# Reading a nanobody interface on holo-[acyl-carrier-protein] synthase

The binder covers a mixed surface on holo-[acyl-carrier-protein] synthase from Abyssicoccus albus: helices bearing hydrophobic and charged side chains, a short stretch of strand, and a glycine-rich loop. Every structure here is computed, and every binding outcome is inferred from those models rather than measured.

Target sequence: MIVGVGTDITTVSRFERIIEKNARFAAKILTPSELSVYNDKKGMNQLQYLAGRFAVKEAVAKAFGTGIGELNFQHIECLNNELGAPIVNVINNRIDSRYHNLMIHASISHNEDQVVAFVVIEEECVE

Starting nanobody (VHH): EVQLVESGGGVVQPGGSLRLSCVASRIDFDLTRMAWYRQTPGNQRDWLATITYQSDTYYADSVKGRFTVSRDNAKNTVYLQMNSLRPEDTALYYCRDRINQYWGQGTLVTVSS

Folding the sequences together gives this model.
Amino acid sequence: MIVGVGTDITTVSRFERIIEKNARFAAKILTPSELSVYNDKKGMNQLQYLAGRFAVKEAVAKAFGTGIGELNFQHIECLNNELGAPIVNVINNRIDSRYHNLMIHASISHNEDQVVAFVVIEEECVE
Amino acid sequence: EVQLVESGGGVVQPGGSLRLSCVASRIDFDLTRMAWYRQTPGNQRDWLATITYQSDTYYADSVKGRFTVSRDNAKNTVYLQMNSLRPEDTALYYCRDRINQYWGQGTLVTVSS
Repeated sequence: MIVGVGTDITTVSRFERIIEKNARFAAKILTPSELSVYNDKKGMNQLQYLAGRFAVKEAVAKAFGTGIGELNFQHIECLNNELGAPIVNVINNRIDSRYHNLMIHASISHNEDQVVAFVVIEEECVE
Repeated sequence: EVQLVESGGGVVQPGGSLRLSCVASRIDFDLTRMAWYRQTPGNQRDWLATITYQSDTYYADSVKGRFTVSRDNAKNTVYLQMNSLRPEDTALYYCRDRINQYWGQGTLVTVSS
């Protein structure tokens, strides 16, 4: 059953301006694992990665319909599988059980200055 | 360093209105998520409202329809318009930066009959 859908579009260059003035900003958005990937990237690829993960986390928040509740962006992790597809998980031991049975599907696309994320959240009912 | 300064609290009669302000001294304000909470003595802080960097808004059921959150990025300010105030709205009101996880110092709202 689909619980919700969300989308977010953002401008990559505004992240460049923020990172130039506040280098710690990326670590506020990205989980430690995401930050490791970010740090291995350079130039526009690095900025697109940050903007993409930000957009995914905003889209997840919209898909929940409560604007994220008690989740922080550090509680939402988007990494890539071996095929390069985004894999999104909620990671926080303090979050109640309603997040345990959710599957979060994401797609990310970008051009030179914009990133769009689209998210579908579904609850698997195996009954 | 980042500071969040709330203002606009005070004493008001039931049914009255107040507008709270929270000013942030941050260069990343345009990308942050801001929220309002309130706290009564001996209790946890209760979430009231959230506004995203794109100005989408979310509200707790207890304040939906009475409170409105808004932002002015040119002034690095978020607002909470509180209408139809009730004695149970008496609390210390906090703003919070949801990206950097900073809290303001709080502003007191008293709704007295």

Numbering runs sequentially along each chain, not by an antibody scheme. Each trial edits the working design, the best binder so far, and is compared with it. Edited residues belong to the binder, and the partners they touch belong to the target.

## Trial 1: Q54R

Q: Gln54, in CDR2, hydrogen-bonds to the backbone of target Ile9. Say we engineer Q54R into the binder. Gain, loss, or no real change in predicted binding?

A: A large predicted loss, so Gln54 stays. Arginine keeps the same backbone bond, and the contacts do not explain the drop.

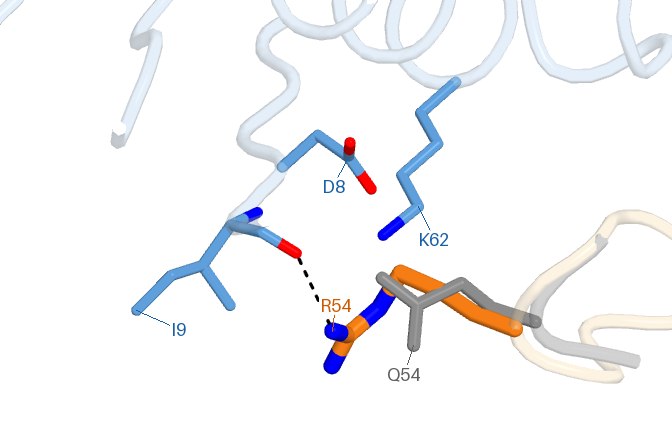
Q54R beside target Asp8, Ile9 and Lys62, with the old side chain gray, the new one orange and target residues blue. In every panel, a dashed line is a polar contact in that particular model; some don't hold up in repeat predictions, and the text doesn't count them.

## Trial 2: Y58R

Q: Tyr58, in CDR2, lies against the target loop at Gly65, Thr66 and Gly67. Does Y58R improve or worsen modelled binding?

A: It worsens it greatly in the model and is dropped. The binder's placement becomes uncertain. A flat ring probably suits this exposed stretch of backbone better than a flexible, charged chain.

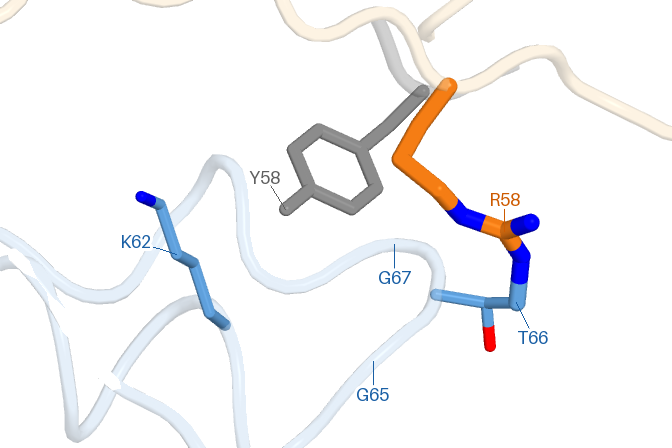
Y58R with target Lys62, Gly65, Thr66 and Gly67.

## Trial 3: D30G

Q: Asp30, in CDR1, only grazes target Arg14. Imagine a binder differing from the working design only by D30G. How would its predicted affinity compare?

A: Predicted affinity is lower, so Asp30 stays. Glycine's backbone hydrogen-bonds to Arg14, but removing a negative charge near that arginine, or loosening CDR1, may cost more.

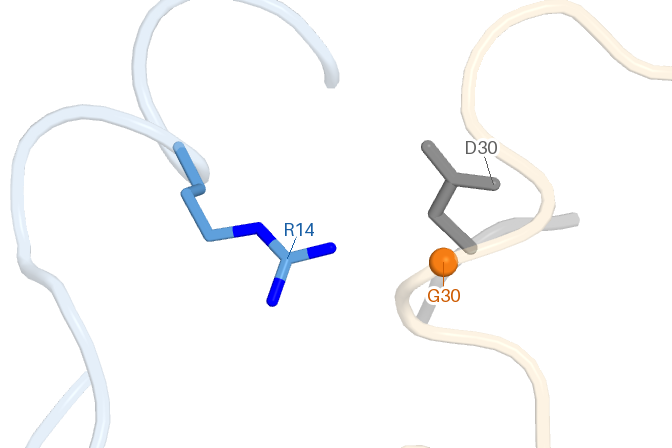
D30G beside target Arg14.

## Trial 4: D56G

Q: Asp56, in CDR2, forms a salt bridge with target Lys62. Should I worry that D56G might wreck binding?

A: Yes, binding is predicted to worsen, and the edit is discarded. Glycine makes no lasting contact with the target, so the missing charge pair is the likely cause.

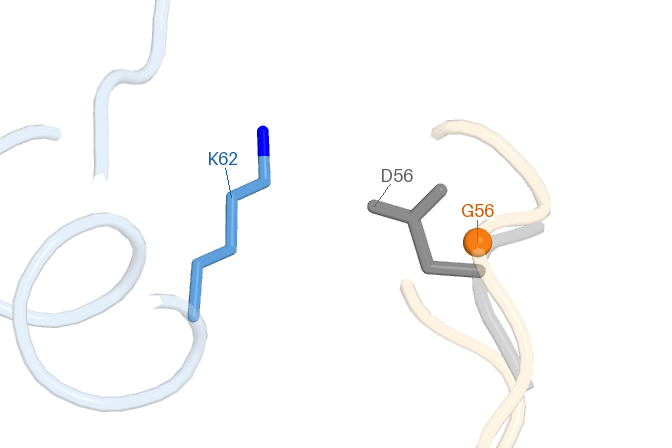
D56G beside target Lys62.

## Trial 5: T52N

Q: Thr52, in CDR2, hardly reaches target Glu58. True or false: the T52N variant is predicted to bind less tightly than the working design.

A: False; it is predicted to bind more tightly, and T52N joins the working design. Asparagine rests against Glu58 and hydrogen-bonds to it, probably because its amide reaches farther than threonine's hydroxyl. Binder Trp47 also meets target Thr66 and binder Tyr58 meets target Lys62, while binder Ile27 leaves target Lys21.

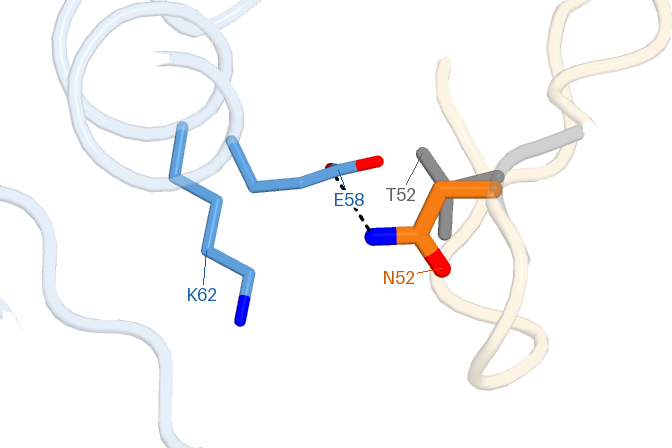
T52N with target Glu58 and Lys62.

## Trial 6: L31F, R33M and Y58R

Q: In CDR1, Leu31 nestles among target Arg14, Phe15, Ile18, Phe25 and Phe54, while Arg33 pairs with Glu58 and touches Phe73. Binder Tyr58 covers target Lys62 and Gly65 through Gly67. What is the expected affinity change for L31F, R33M and Y58R together?

A: A large predicted decrease; none is kept. Phe31 retains leucine's partners, Met33 trades the salt bridge for contact with Phe54, Glu58 and Phe73, and Arg58 touches Ala61 and Lys62 while bonding to the Gly65 backbone. Y58R is suspect given its earlier result, but the blame cannot be apportioned.

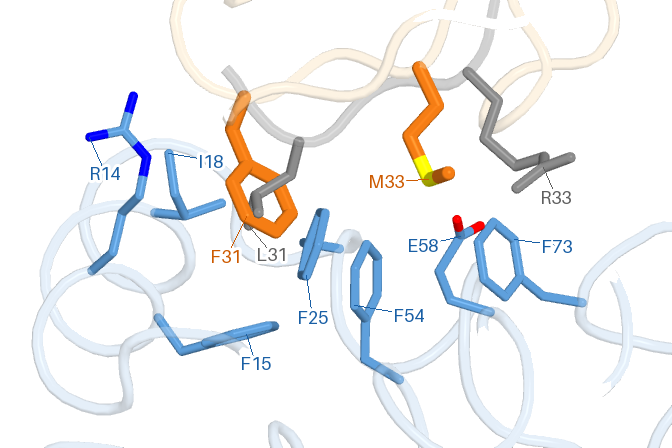
L31F and R33M with target Arg14, Phe15, Ile18, Phe25, Phe54, Glu58 and Phe73.

## Trial 7: R98Q

Q: Arg98, in CDR3, hydrogen-bonds to target Asn72 and the backbones of Gly69 and Leu71. With R98Q, is the prediction a gain, a loss, or no real change?

A: A predicted gain, and R98Q is carried forward. Glutamine merely brushes Glu70 and Leu71. Elsewhere, binder Asp30, Arg33 and Trp47 gain contacts with target Arg14, Leu71 and Gly69 respectively, while binder Tyr58 and Ile99 lose some. The shorter, neutral side chain may let the binder settle differently, though the contacts give no clear explanation.

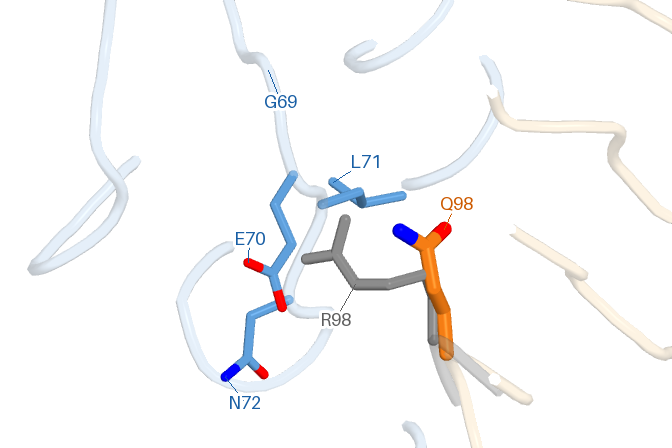
R98Q with target Gly69, Glu70, Leu71 and Asn72.

## Trial 8: D30Q, R33F and Y58D

Q: Binder Asp30 now forms salt bridges with target Arg14 and Arg17. Arg33 pairs with Glu58 and touches Leu71 and Phe73, and Tyr58 meets Lys62 and Gly65. Do D30Q, R33F and Y58D together improve or worsen predicted binding?

A: They worsen predicted binding sharply and are dropped. The model finds no reliable arrangement for the complex. Lost charge pairs, a bulky ring at 33 and the missing ring at 58 could each contribute.

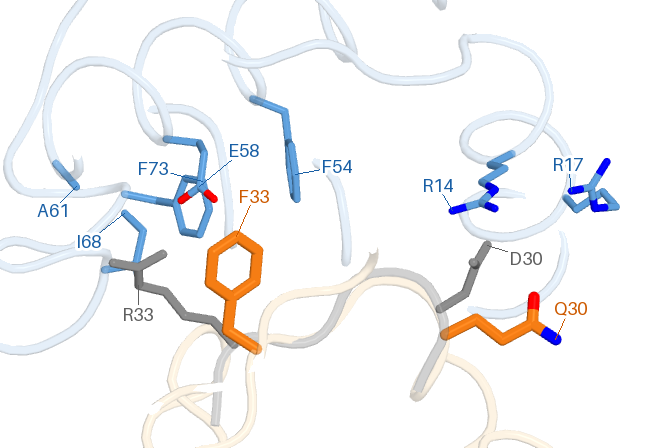
R33F and D30Q with target Arg14, Arg17, Phe54, Glu58, Ile68 and Phe73.

## Trial 9: Q54H, Q98I and N100Q

Q: Binder Gln54 bonds to the target Ile9 backbone. In CDR3, Gln98 skims Glu70 and Leu71, and Asn100 skims Asn22 and Lys28. How would a version carrying Q54H, Q98I and N100Q compare in modelled affinity?

A: Its modelled affinity is roughly unchanged, and the working design stands. His54 keeps the Ile9 bond and adds one to Asp8, Ile98 touches Asn72, and Gln100 bonds to Asn22. These positions may be tolerant, or the effects may cancel.

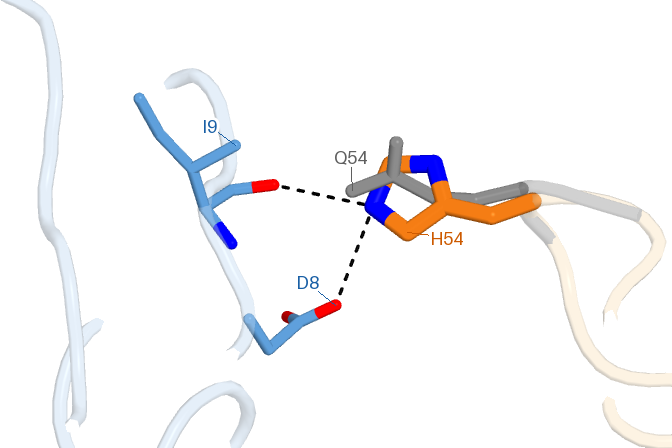
Q54H beside target Asp8 and Ile9.

## Trial 10: R33P

Q: Binder Arg33 makes a salt bridge with target Glu58 and leans on Leu71 and Phe73. Is there reason to fear that R33P will ruin binding?

A: No, predicted binding is about the same, though the edit is not adopted here. Proline sits against Ile68 and Phe73, and binder Thr50 gains contact with target Ile68. This nonpolar fit may offset the lost salt bridges at binder positions 28, 30 and 33.

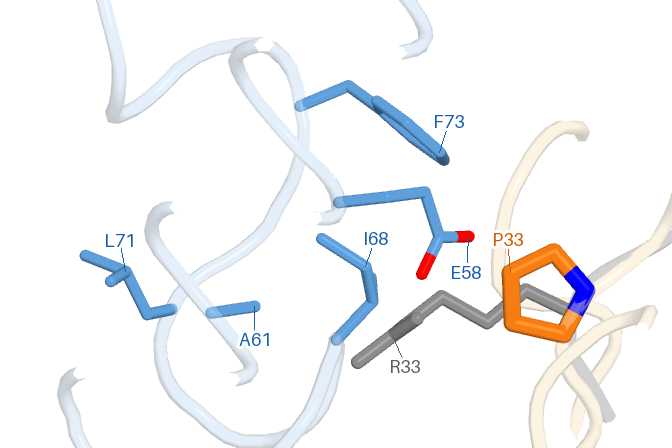
R33P with target Glu58, Ala61, Ile68, Leu71 and Phe73.

## Trial 11: N52F

Q: Binder Asn52 touches and hydrogen-bonds to target Glu58. True or false: N52F is predicted to weaken binding.

A: True, modelled binding is weaker, so Asn52 stays. Phenylalanine spreads across Glu58, Ala61, Lys62 and Ile68 but cannot donate the hydrogen bond. Satisfying the carboxylate seems to matter more than covering extra surface.

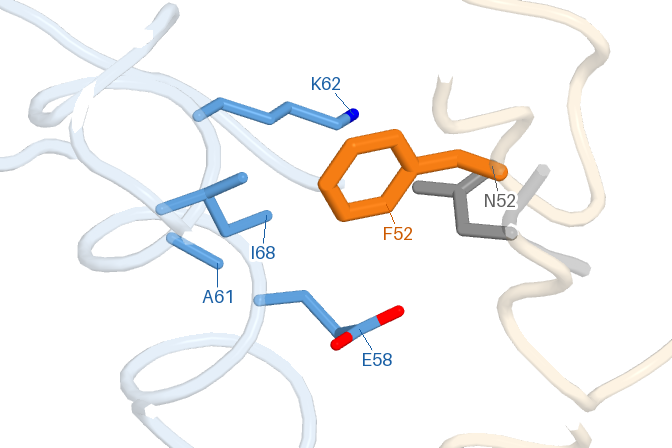
N52F with target Glu58, Ala61, Lys62 and Ile68.

## Trial 12: D28Y, D30Y and N52L

Q: In CDR1, Asp28 touches target Ile18 and pairs with Lys21, while Asp30 pairs with Arg14 and Arg17. Binder Asn52 bonds to target Glu58. What affinity change is expected from D28Y, D30Y and N52L?

A: A steep predicted decrease; all are discarded. The binder has no dependable position in the model. Removing the acids facing a basic helix along with the donor to Glu58 is a plausible cause, but no edit is isolated.

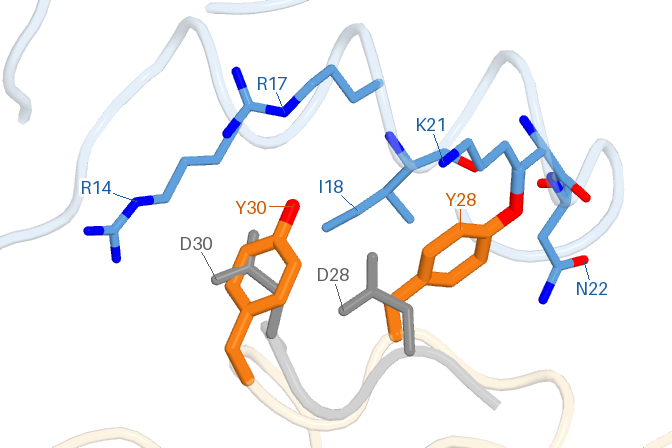
D28Y and D30Y with target Arg14, Arg17, Ile18, Lys21 and Asn22.

## Trial 13: Y53I

Q: Tyr53, in CDR2, hydrogen-bonds to target Asp8, Thr10 and the Ile9 backbone, and also rests against Arg14, Phe54 and Glu58. Say we introduce Y53I. Predicted gain, loss, or no real change?

A: A large predicted loss, so Tyr53 stays. Isoleucine touches only Phe54, the binder shifts, and its Asp28 and Asp30 lose salt bridges. A short, nonpolar side chain apparently cannot reach or bond to the strand.

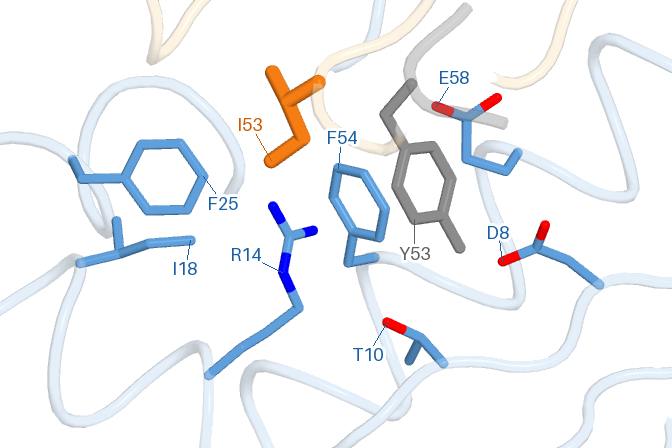
Y53I with target Asp8, Thr10, Arg14, Phe54 and Glu58.

## Trial 14: Y53W

Q: Binder Tyr53 spans the space from target Phe54 to the strand at Asp8 through Thr10. Does Y53W improve or worsen computed binding?

A: It worsens computed binding greatly and is dropped. Tryptophan touches Thr10, Arg14 and Phe54 but makes none of tyrosine's hydrogen bonds, and binder Leu31 loses target Phe15 and Phe25. The larger ring probably fits poorly.

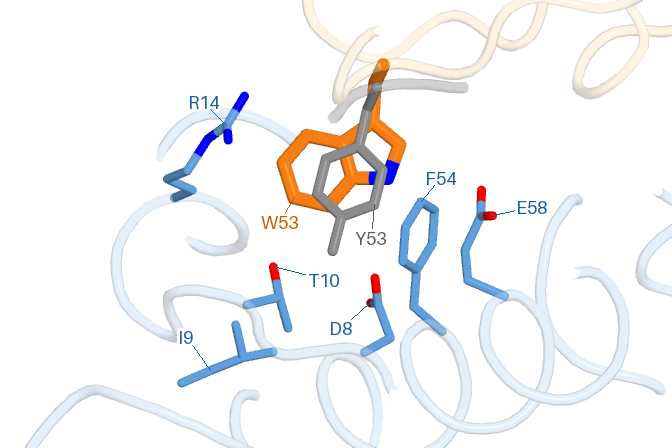
Y53W with target Asp8, Ile9, Thr10, Arg14, Phe54 and Glu58.

## Trial 15: R33Y

Q: Binder Arg33 contacts target Glu58, Leu71 and Phe73. If R33Y is the only difference from the working design, how does predicted affinity compare?

A: Predicted affinity is much lower, and Arg33 stays. Tyrosine bonds to Glu58 and touches Ile68 and Phe73, but binder Asp56 now lies near the like-charged target Glu58, and binder Tyr37 loses target Glu70. Since proline is tolerated, rigid bulk is a likelier cause than the lost salt bridge alone.

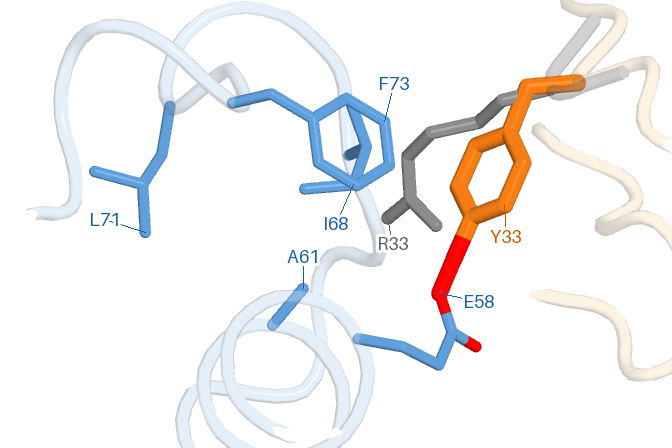
R33Y with target Glu58, Ala61, Ile68, Leu71 and Phe73.

## Trial 16: Y53K

Q: Binder Tyr53 counts the acidic target residues Asp8 and Glu58 among its partners. Should I be concerned that Y53K will damage binding?

A: Yes, binding is predicted to worsen markedly, and the edit is dropped. Lysine forms a salt bridge with Asp8 and touches Phe54, but loses the bonds to Ile9 and Thr10. Charge pairing seems a poor substitute for tyrosine's shape and hydrogen bonding.

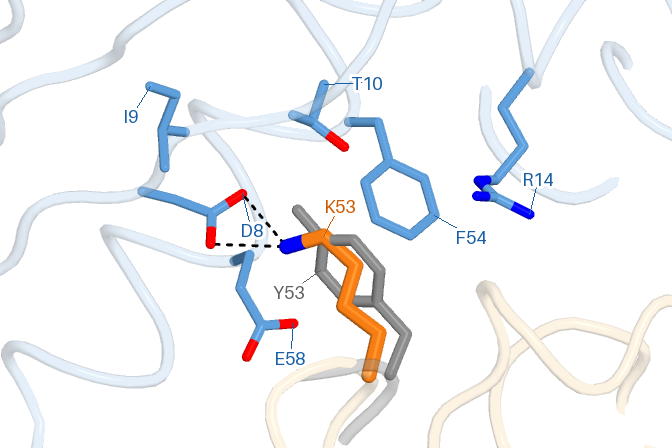
Y53K with target Asp8, Ile9, Thr10, Arg14, Phe54 and Glu58.

## Trial 17: Y53F

Q: Binder Tyr53 bonds to the target strand and lies against Phe54. True or false: Y53F, which removes only the hydroxyl, lowers predicted affinity.

A: True, predicted affinity falls greatly, so Tyr53 stays. The binder shifts, and the ring moves among Phe15, Ile18, Phe25 and Phe54, with no bonds to the strand. The hydroxyl likely holds the ring, and the binder with it, in register.

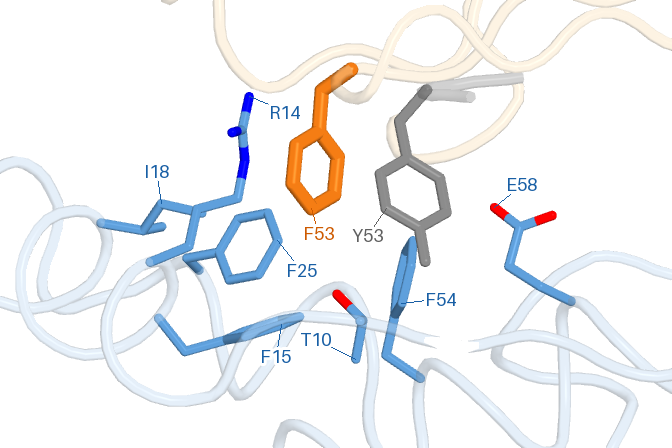
Y53F with target Thr10, Arg14, Phe15, Ile18, Phe25, Phe54 and Glu58.

## Trial 18: L31I, R33P and Q54R

Q: Binder Leu31 occupies the target patch formed by Arg14, Phe15, Ile18, Phe25 and Phe54. Arg33 contacts Glu58, Leu71 and Phe73, and Gln54 bonds to the Ile9 backbone. What is the expected affinity change for L31I, R33P and Q54R?

A: A predicted increase, and all are carried forward. Ile31 keeps leucine's partners, Pro33 meets Ile68, and Arg54 both bonds to and rests against Ile9. Binder Asp28 gains a bond to target Asn22, while binder Asp30 loses target Arg14. No single edit earns the credit. R33P alone is neutral and Q54R alone is strongly unfavorable in the starting design, so context appears to matter.

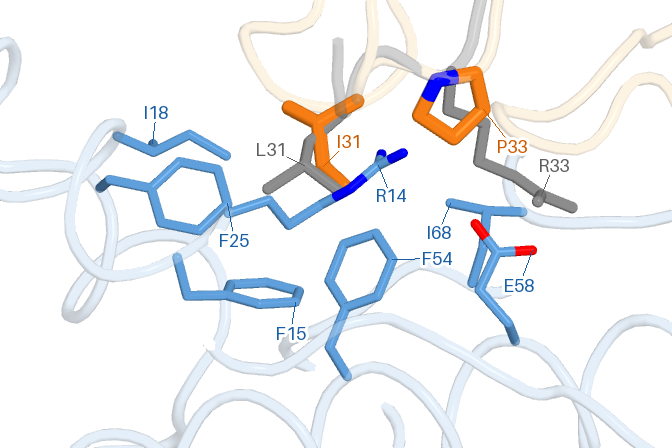
L31I and R33P with target Arg14, Phe15, Ile18, Phe25, Phe54, Glu58 and Ile68.

## The resulting design

The best design carries L31I, R33P, T52N, Q54R and R98Q. It is predicted to bind far better than the start, and its interface is modelled with confidence.

Final sequence: EVQLVESGGGVVQPGGSLRLSCVASRIDFDITPMAWYRQTPGNQRDWLATINYRSDTYYADSVKGRFTVSRDNAKNTVYLQMNSLRPEDTALYYCRDQINQYWGQGTLVTVSS

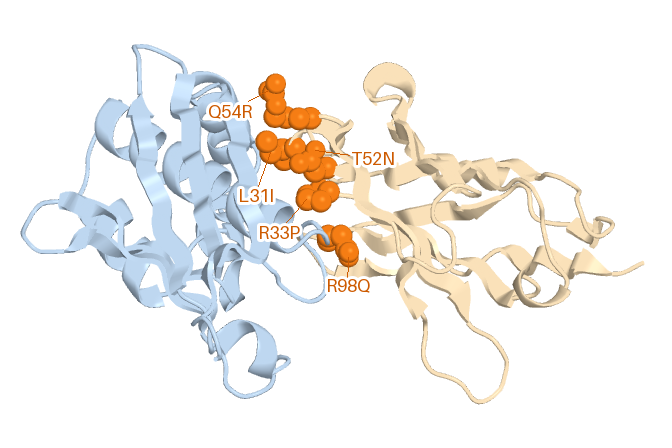
The whole final complex, with the target pale blue, the binder pale orange and side chains that differ from the start as orange spheres.

## What this target wants

Most clearly, the predictions favor tyrosine at binder position 53, its hydroxyl at the target's Asp8–Thr10 strand and its ring against Phe54. Around it they favor a hydrogen-bond donor at 52 for target Glu58, an acid at 56 for target Lys62, and tyrosine at 58 over the target's Gly65–Gly67 loop.

In CDR1, the favored designs put an aliphatic side chain at 31 in the patch around target Phe15, Ile18 and Phe25, and keep aspartates at 28 and 30 near the basic helix. Position 33 accepts arginine or compact proline. In CDR3, glutamine is favored over arginine at 98, and binder Ile99 lies against target Ile29 and Phe73. Position 54 bonds to the target Ile9 backbone in every variant tried, but arginine's value there seems to depend on the rest of the design.

The predictions argue against replacing binder Tyr53 or Tyr58, putting aromatic rings at 33 or 52, or swapping Asp30 or Asp56 for glycine.